# Designing a minibinder for a DUF1330 protein

The target is a DUF1330 domain-containing protein from Prosthecobacter.

Target sequence: MSHLIQLLLPLYANDQKPFPEEFHARVGAELTEKFGGLTAYTRSPAEGRWNDLGQDVRDEIIIYEVMTSSLDEPWWGRYRRTLEARFHQDEVIIRALPMQRL

Starting binder: MIETIRLWRFEDEGRTILWARAKSDEGFEANGFLDENEGFLHLEIFDVKADRDAYIVELDKEGRPIREIINDEKAIDFAQEVIDRMRAAV

The two are predicted to dock like this:
């Protein structure tokens, strides 16, 4: 069974400062080393739930995607905790979606 | 030398996790965690001015390196200070 793994990481810290570019570059390097490749793209949420009256909220994310034929759950647990520490996030979202490559 | 350090503990999926964040007086920033159930420790030292990893280490429950990447040897003593503080907090 193949899986599409998505990692959703913020571009900005909780204080609205950008993370160092190296933090995201490391994610790319780590995933490339482990899985042989990845796709990464940025996504800005729609402005649907923000107060537009002068509120300046930065919530852009970068999404990393890898495909794998095996789901190494212990490794992903350690990696999620690594990312939570690096990015100072209480919860990093990692999704595993079953897929079939056509 | 550690200039500031913060440690805090929480439960995550049945494990007790200790986070560490520290800054040195030499421009290094440390971020890591200790899984107190397994004894696994991960620590990353970032050189803020150089915008690059200085030192990354993972230790098993007996304190032996599982993984170690040394880009700047000046970060190693700082990392050891942070590791000692994390272990002392258990």

All structures and outcomes here are computed, not measured, with each effect inferred by comparing the scores of predicted interfaces.

## 1. F33D and E38Y

The starting binder is our first baseline. Its F33, on strand 3, rests against target R81 and T82, while loop residue E38 forms a salt bridge with target R78. What happens with F33D and E38Y together?

Result: Predicted affinity decreases, and the baseline stays. The mutant has no reliable pose. Losing either the ring's packing or the salt bridge could be responsible.

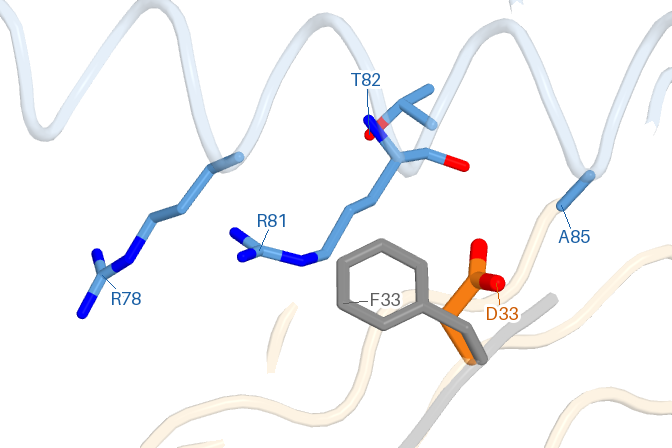
F33D on the baseline pose, with the old side chain gray, the new one orange, and target R78, R81, T82 and A85 blue. Dashes in these pictures mark polar contacts in a single prediction; only those that persist from model to model count as bonds in the text.

## 2. R21T

Binder R21, on strand 2, lies against target H88 and hydrogen-bonds to it. How does the shorter, uncharged side chain of R21T fare?

Result: It is far inferior by the score and is set aside. Its placement is uncertain, but threonine may be too short to reach H88.

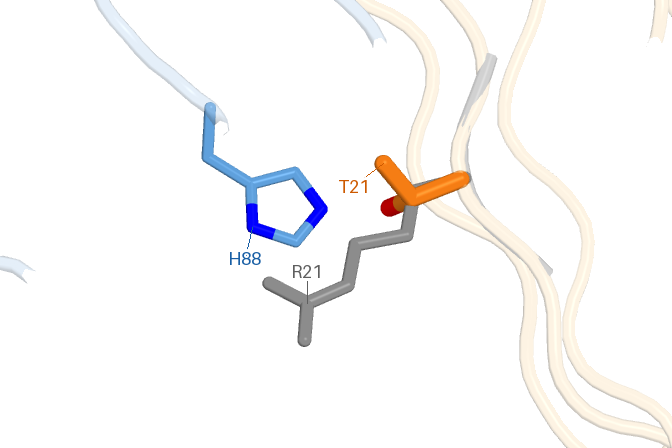
R21T overlaid on the baseline pose near target H88.

## 3. E13Y and R15Y

Binder loop residue E13 forms a salt bridge with target R80, whereas R15, on strand 2, sits near the like-charged target R81. What if both become tyrosine?

Result: The pair is predicted to be strongly deleterious and is dropped. No dependable pose emerges. The lost salt bridge or the added bulk may outweigh any relief from repulsion.

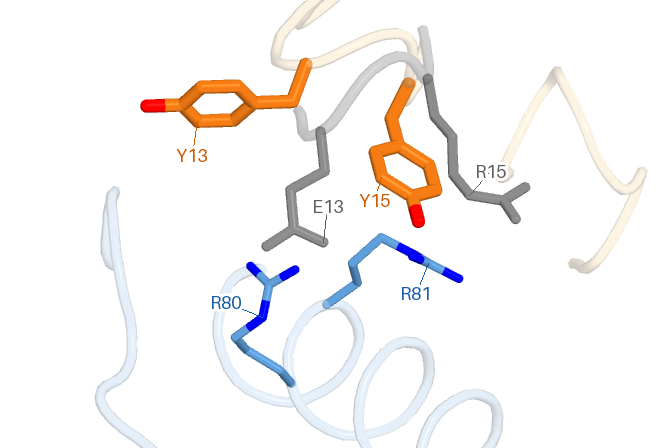
E13Y and R15Y with target R80 and R81.

## 4. E29L

Binder E29, on strand 3, only grazes target H88. What does the hydrophobic mutation E29L do?

Result: Predicted affinity decreases sharply, so E29 stays. The mutant cannot be placed confidently, and so faint a contact does not explain the loss.

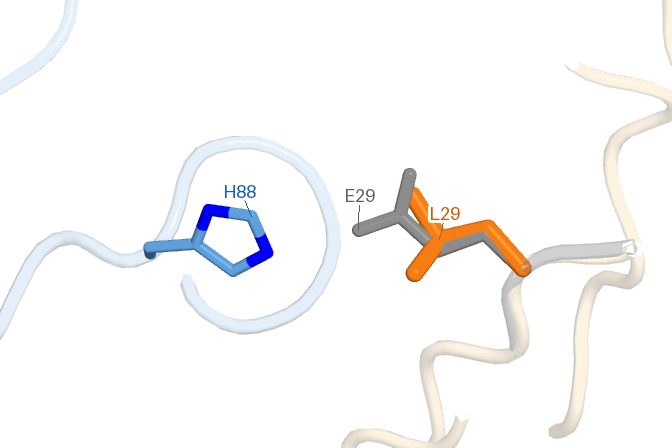
E29L on the baseline pose beside target H88.

## 5. R52D

Binder R52, on strand 5, makes marginal contact with target E22. How does reversing its charge with R52D play out?

Result: R52D is predicted to diminish binding greatly and is discarded. Aspartate might repel E22, though there is no trustworthy pose to check this against.

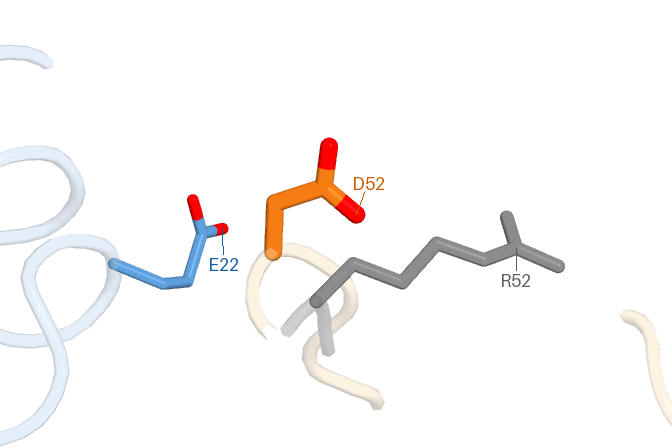
R52D superimposed on the baseline pose near target E22.

## 6. D12F

Binder D12, on strand 1, forms salt bridges with target R80 and R81 but also lies near the acidic target E84. What should we expect from D12F?

Result: This mutant is far inferior by the score, and D12 remains. The pose is unresolved. The two salt bridges probably matter more than any repulsion from E84.

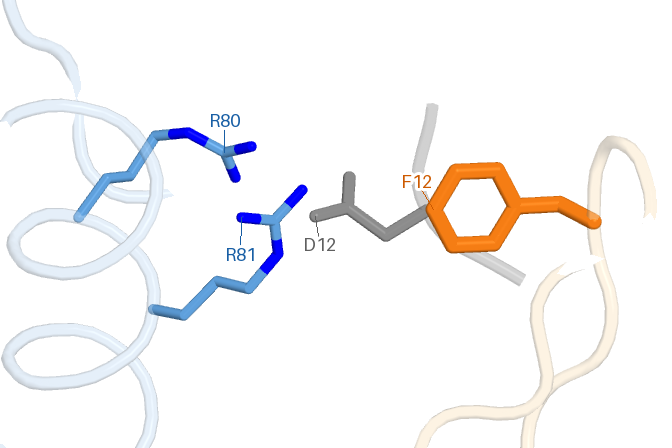
D12F on the baseline pose with target R80 and R81.

## 7. F40W and D53Y

Binder F40, on strand 4, leans on target R78. Binder D53, on strand 5, packs and pairs its charge with target R26, close to the acidic target E22. What follows from enlarging both with F40W and D53Y?

Result: Predicted affinity decreases steeply, and neither is kept. Crowding at either site is possible, but with two mutations and no reliable pose, the cause stays open.

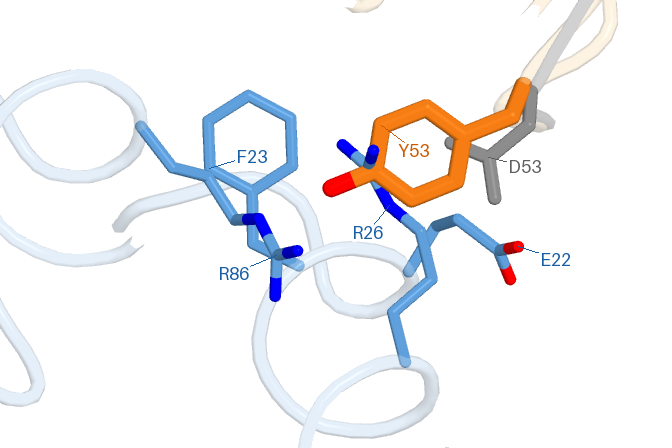
D53Y on the baseline pose among target E22, F23, R26 and R86.

## 8. F46L

The ring of binder F46, on strand 4, nestles against target P20, E22 and F23. How does F46L, still hydrophobic, compare?

Result: It is predicted to be highly deleterious, so F46 stays. The binding geometry becomes uncertain. Leucine presumably cannot cover the same surface as a broad, flat ring.

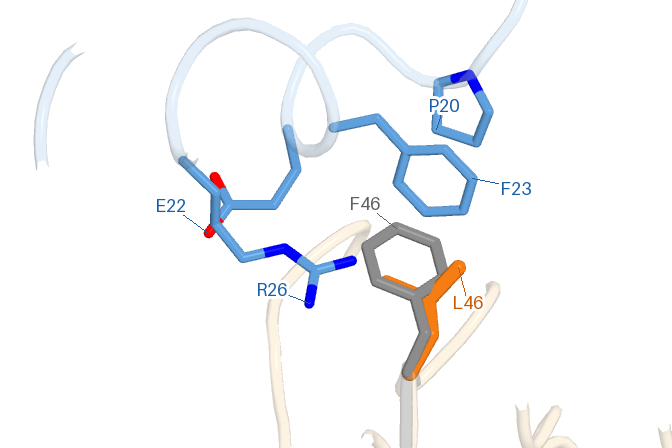
F46L overlaid on the baseline pose with target P20, E22 and F23.

## 9. N31M and D53E

Binder N31, on strand 3, hydrogen-bonds to target H88, and binder D53 pairs with target R26. What if N31M removes the amide while D53E lengthens the acid?

Result: The pair is predicted to diminish binding substantially and is left behind. No credible pose shows whether the lost hydrogen bond or a displaced charge is responsible.

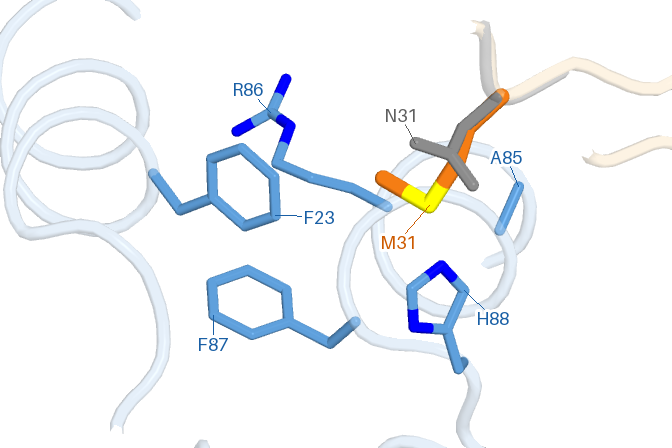
N31M on the baseline pose near target F23, A85, R86, F87 and H88.

## 10. E29M and F40L

Binder E29 brushes target H88, and binder F40 lies against target R78. Where do E29M and F40L take us?

Result: The mutant is far inferior by the score, and the baseline holds. Its placement is doubtful. Leucine may cover R78 less well, but E29L suggests that losing the glutamate could be enough.

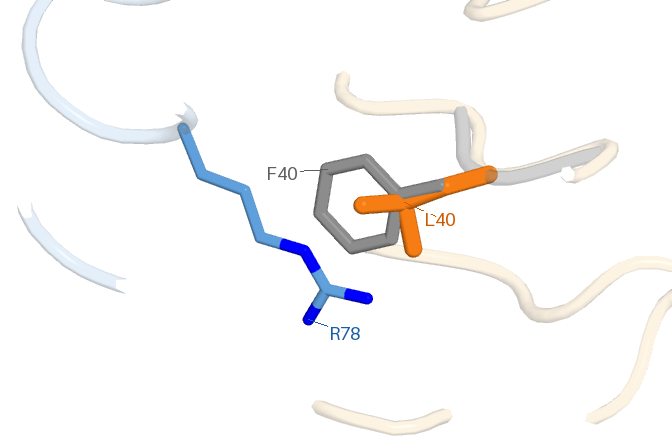
F40L on the baseline pose beside target R78.

## 11. R15H

Binder R15 holds a positive charge near target R81. What is the effect of R15H, which is smaller and mostly uncharged?

Result: Predicted affinity increases, and R15H joins the baseline. H15 settles against R81, and binder D12 gains a backbone hydrogen bond to that arginine. Relief of repulsion is a plausible reason. R15Y also removes the charge, but E13Y accompanies it in mutant 3, obscuring its own effect.

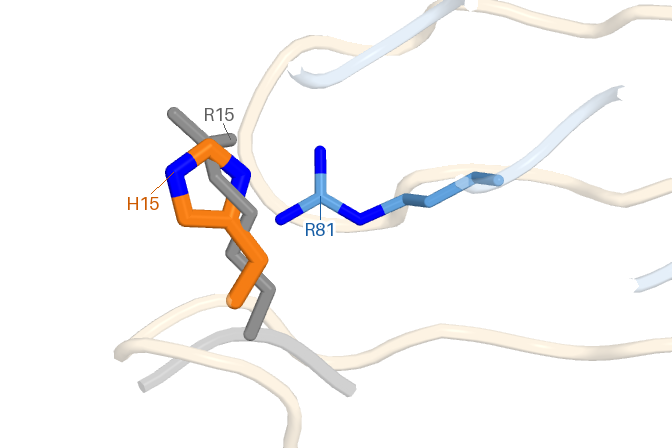
R15H beside target R81.

## 12. F33W

In this baseline, binder F33 touches target R78, R81 and T82. What does the larger ring of F33W bring?

Result: It is predicted to be neutral and is not adopted. W33 keeps those contacts and hydrogen-bonds to T82, while binder H15 loses its packing against R81. Gain and loss may cancel, or either ring may simply suffice.

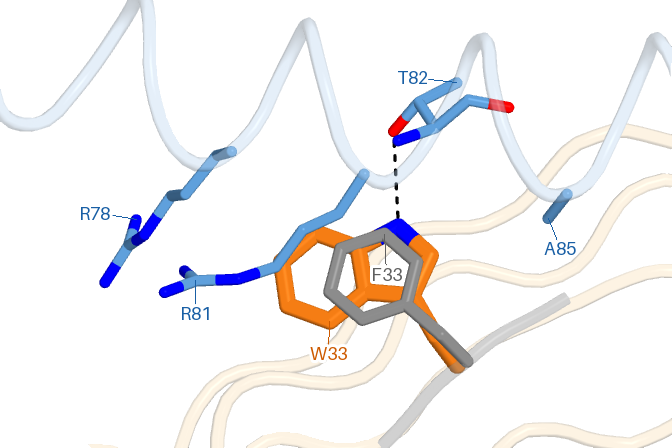
F33W with target R78, R81, T82 and A85.

## 13. E73P

Binder E73, in helix 1, has no consistent contact with the target. What would you expect of E73P?

Result: E73P is superior by the score and is carried forward. P73 makes no steady contact either. Elsewhere, binder W19 gains packing against target R81 and binder N31 against target A85, while binder H15 loses its packing against R81. Proline restricts the backbone and might subtly adjust the fold, but the contacts offer no direct explanation.

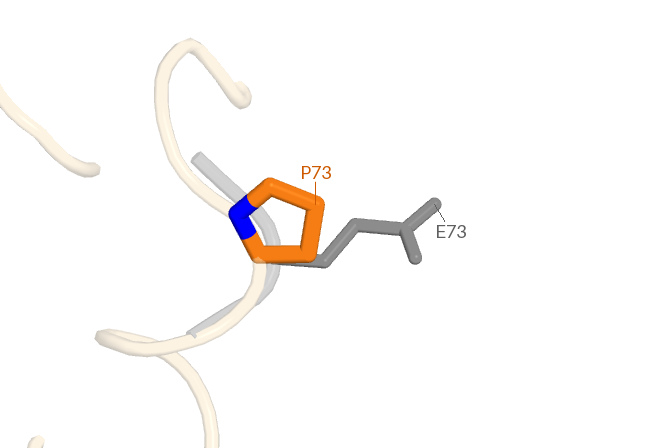
E73P, with no target residue near enough to draw.

## 14. F40W and D51L

Binder F40 rests on target R78, while D51, on strand 5, skims target P20 and E22. How do F40W and D51L fare together?

Result: Predicted affinity decreases greatly, no reliable pose is found, and both are dropped. F40W is shared with mutant 7, which casts suspicion on tryptophan's bulk beside R78, although neither mutant isolates it.

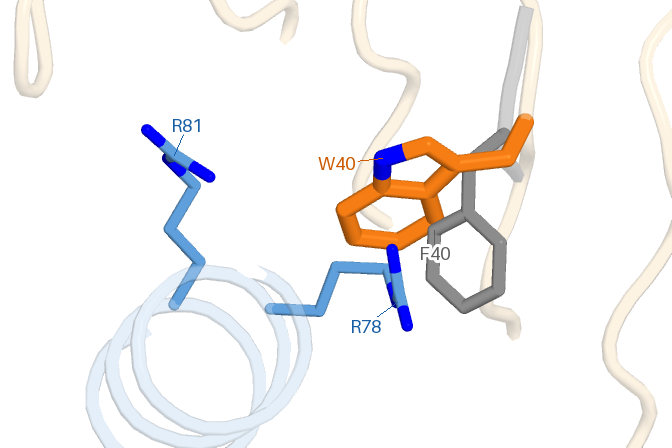
F40W on the baseline pose near target R78 and R81.

## 15. D53F

Binder D53 now touches target E22 and R26, sharing a charge with the first and forming a salt bridge with the second. What happens when D53F trades charge for a ring?

Result: D53F is predicted to boost binding and enters the baseline. F53 spreads across target E22, F23, R26 and R86, and binder F46 gains contact with E22. Binder E44 loses its salt bridge to R26, and binder R67 now lies near that like charge.

Broader packing and less repulsion from E22 probably outweigh these costs. The similar D53Y in mutant 7 may be undermined by F40W, its own hydroxyl or the different baseline.

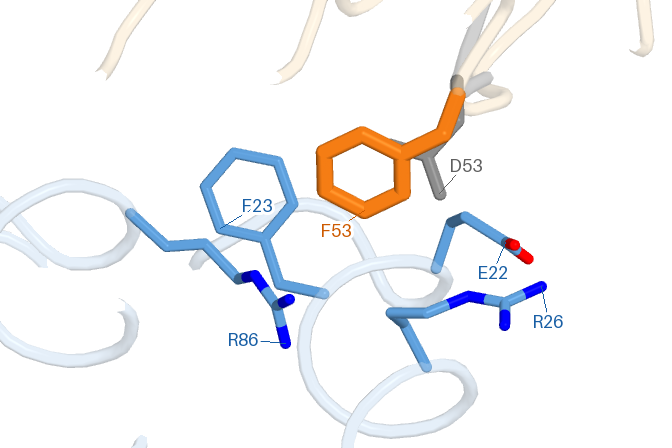
D53F among target E22, F23, R26 and R86.

## 16. F10K and D51K

Binder F10, on strand 1, has no stable target contact, and binder D51 lightly touches target P20, E21 and E22. What if both become lysine?

Result: The pair is predicted to be beneficial, and both join the baseline. K10 makes no steady contact, and K51 only grazes E22. A positive charge may suit this acidic patch, but the contacts explain little, and neither mutation can be credited alone.

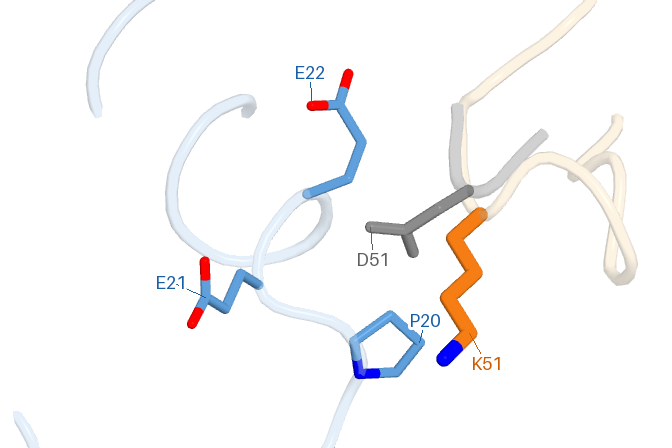
D51K near target P20, E21 and E22.

## 17. N31F

Binder N31 sits against target A85 and hydrogen-bonds to target H88. How does N31F compare?

Result: Predicted affinity is about unchanged, so N31 stays. F31 contacts target F23, A85, R86 and H88 without the hydrogen bond. Binder E44 loses its packing against R86 and lies near the acidic target E30. The added packing seems to balance these costs.

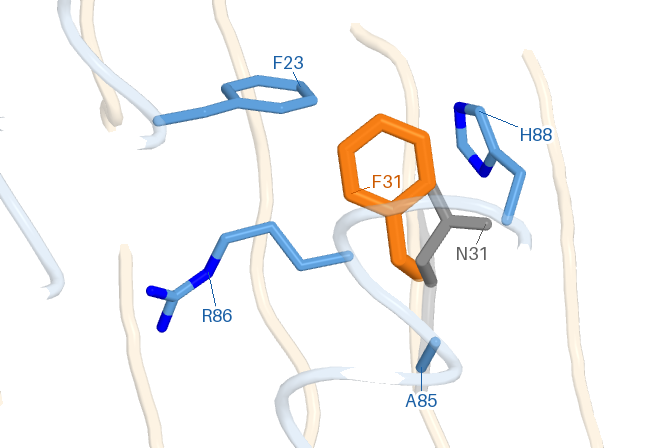
N31F with target F23, A85, R86 and H88.

## 18. R21K and F53S

Binder R21 lies against target H88, and binder F53 covers target E22, F23, R26 and R86. What comes of R21K with F53S?

Result: The mutant is inferior by the score and is not kept. K21 scarcely reaches H88, S53 makes only a backbone hydrogen bond to E22, and binder F46 loses its packing against E22. Reduced packing at either mutated site could account for this.

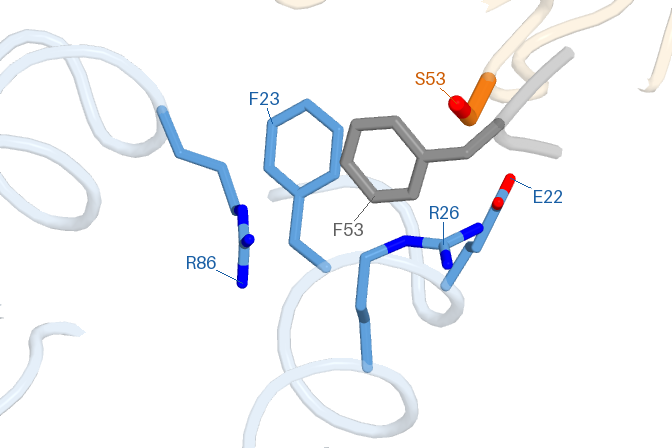
F53S with target E22, F23, R26 and R86.

## The best design and what the target wants

The best design is mutant 16, carrying F10K, R15H, D51K, D53F and E73P. It is far superior to the start by the score, and its interface is predicted with confidence.

Final binder: MIETIRLWRKEDEGHTILWARAKSDEGFEANGFLDENEGFLHLEIFDVKAKRFAYIVELDKEGRPIREIINDPKAIDFAQEVIDRMRAAV

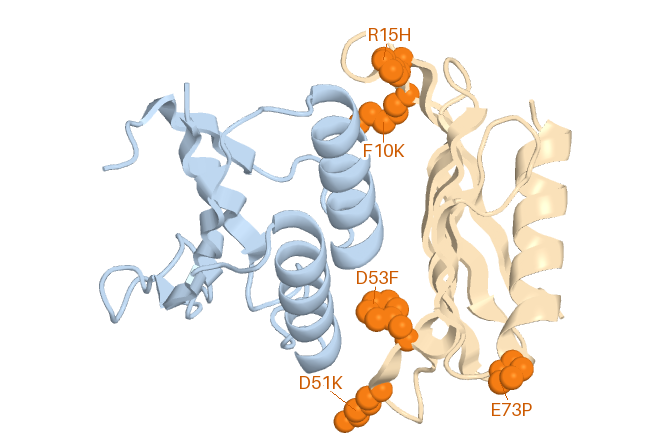
The final complex, with the target pale blue, the binder pale orange and side chains that differ from the start as orange spheres.

The predictions favor a sheet that lays aromatic rings against the target's helices. Binder W19 meets target R81, E84 and A85, binder F33 meets R78, R81 and T82, and binder F40 meets R78. Binder F46 and F53 together cover target P20, E22, F23, R26 and R86. Arginines offer long chains and flat ends to pack against, so rings can suit this highly charged surface.

Acids complete the modelled interface. Binder D12 pairs with target R80 and R81, while binder D35, E38 and E44 pair with target R81, R78 and R86, respectively. Target H88 is met by the binder's long R21 and polar N31. Position 31 also accepts phenylalanine, and position 33 tryptophan.

The predictions argue against shrinking binder R21 or F46, replacing the acid at D12 with a ring, and probably against changing F40. They appear to disfavor a positive charge beside target R81 or acids near target E22. They also favor keeping binder E29 and R52, whose faint contacts understate their predicted importance.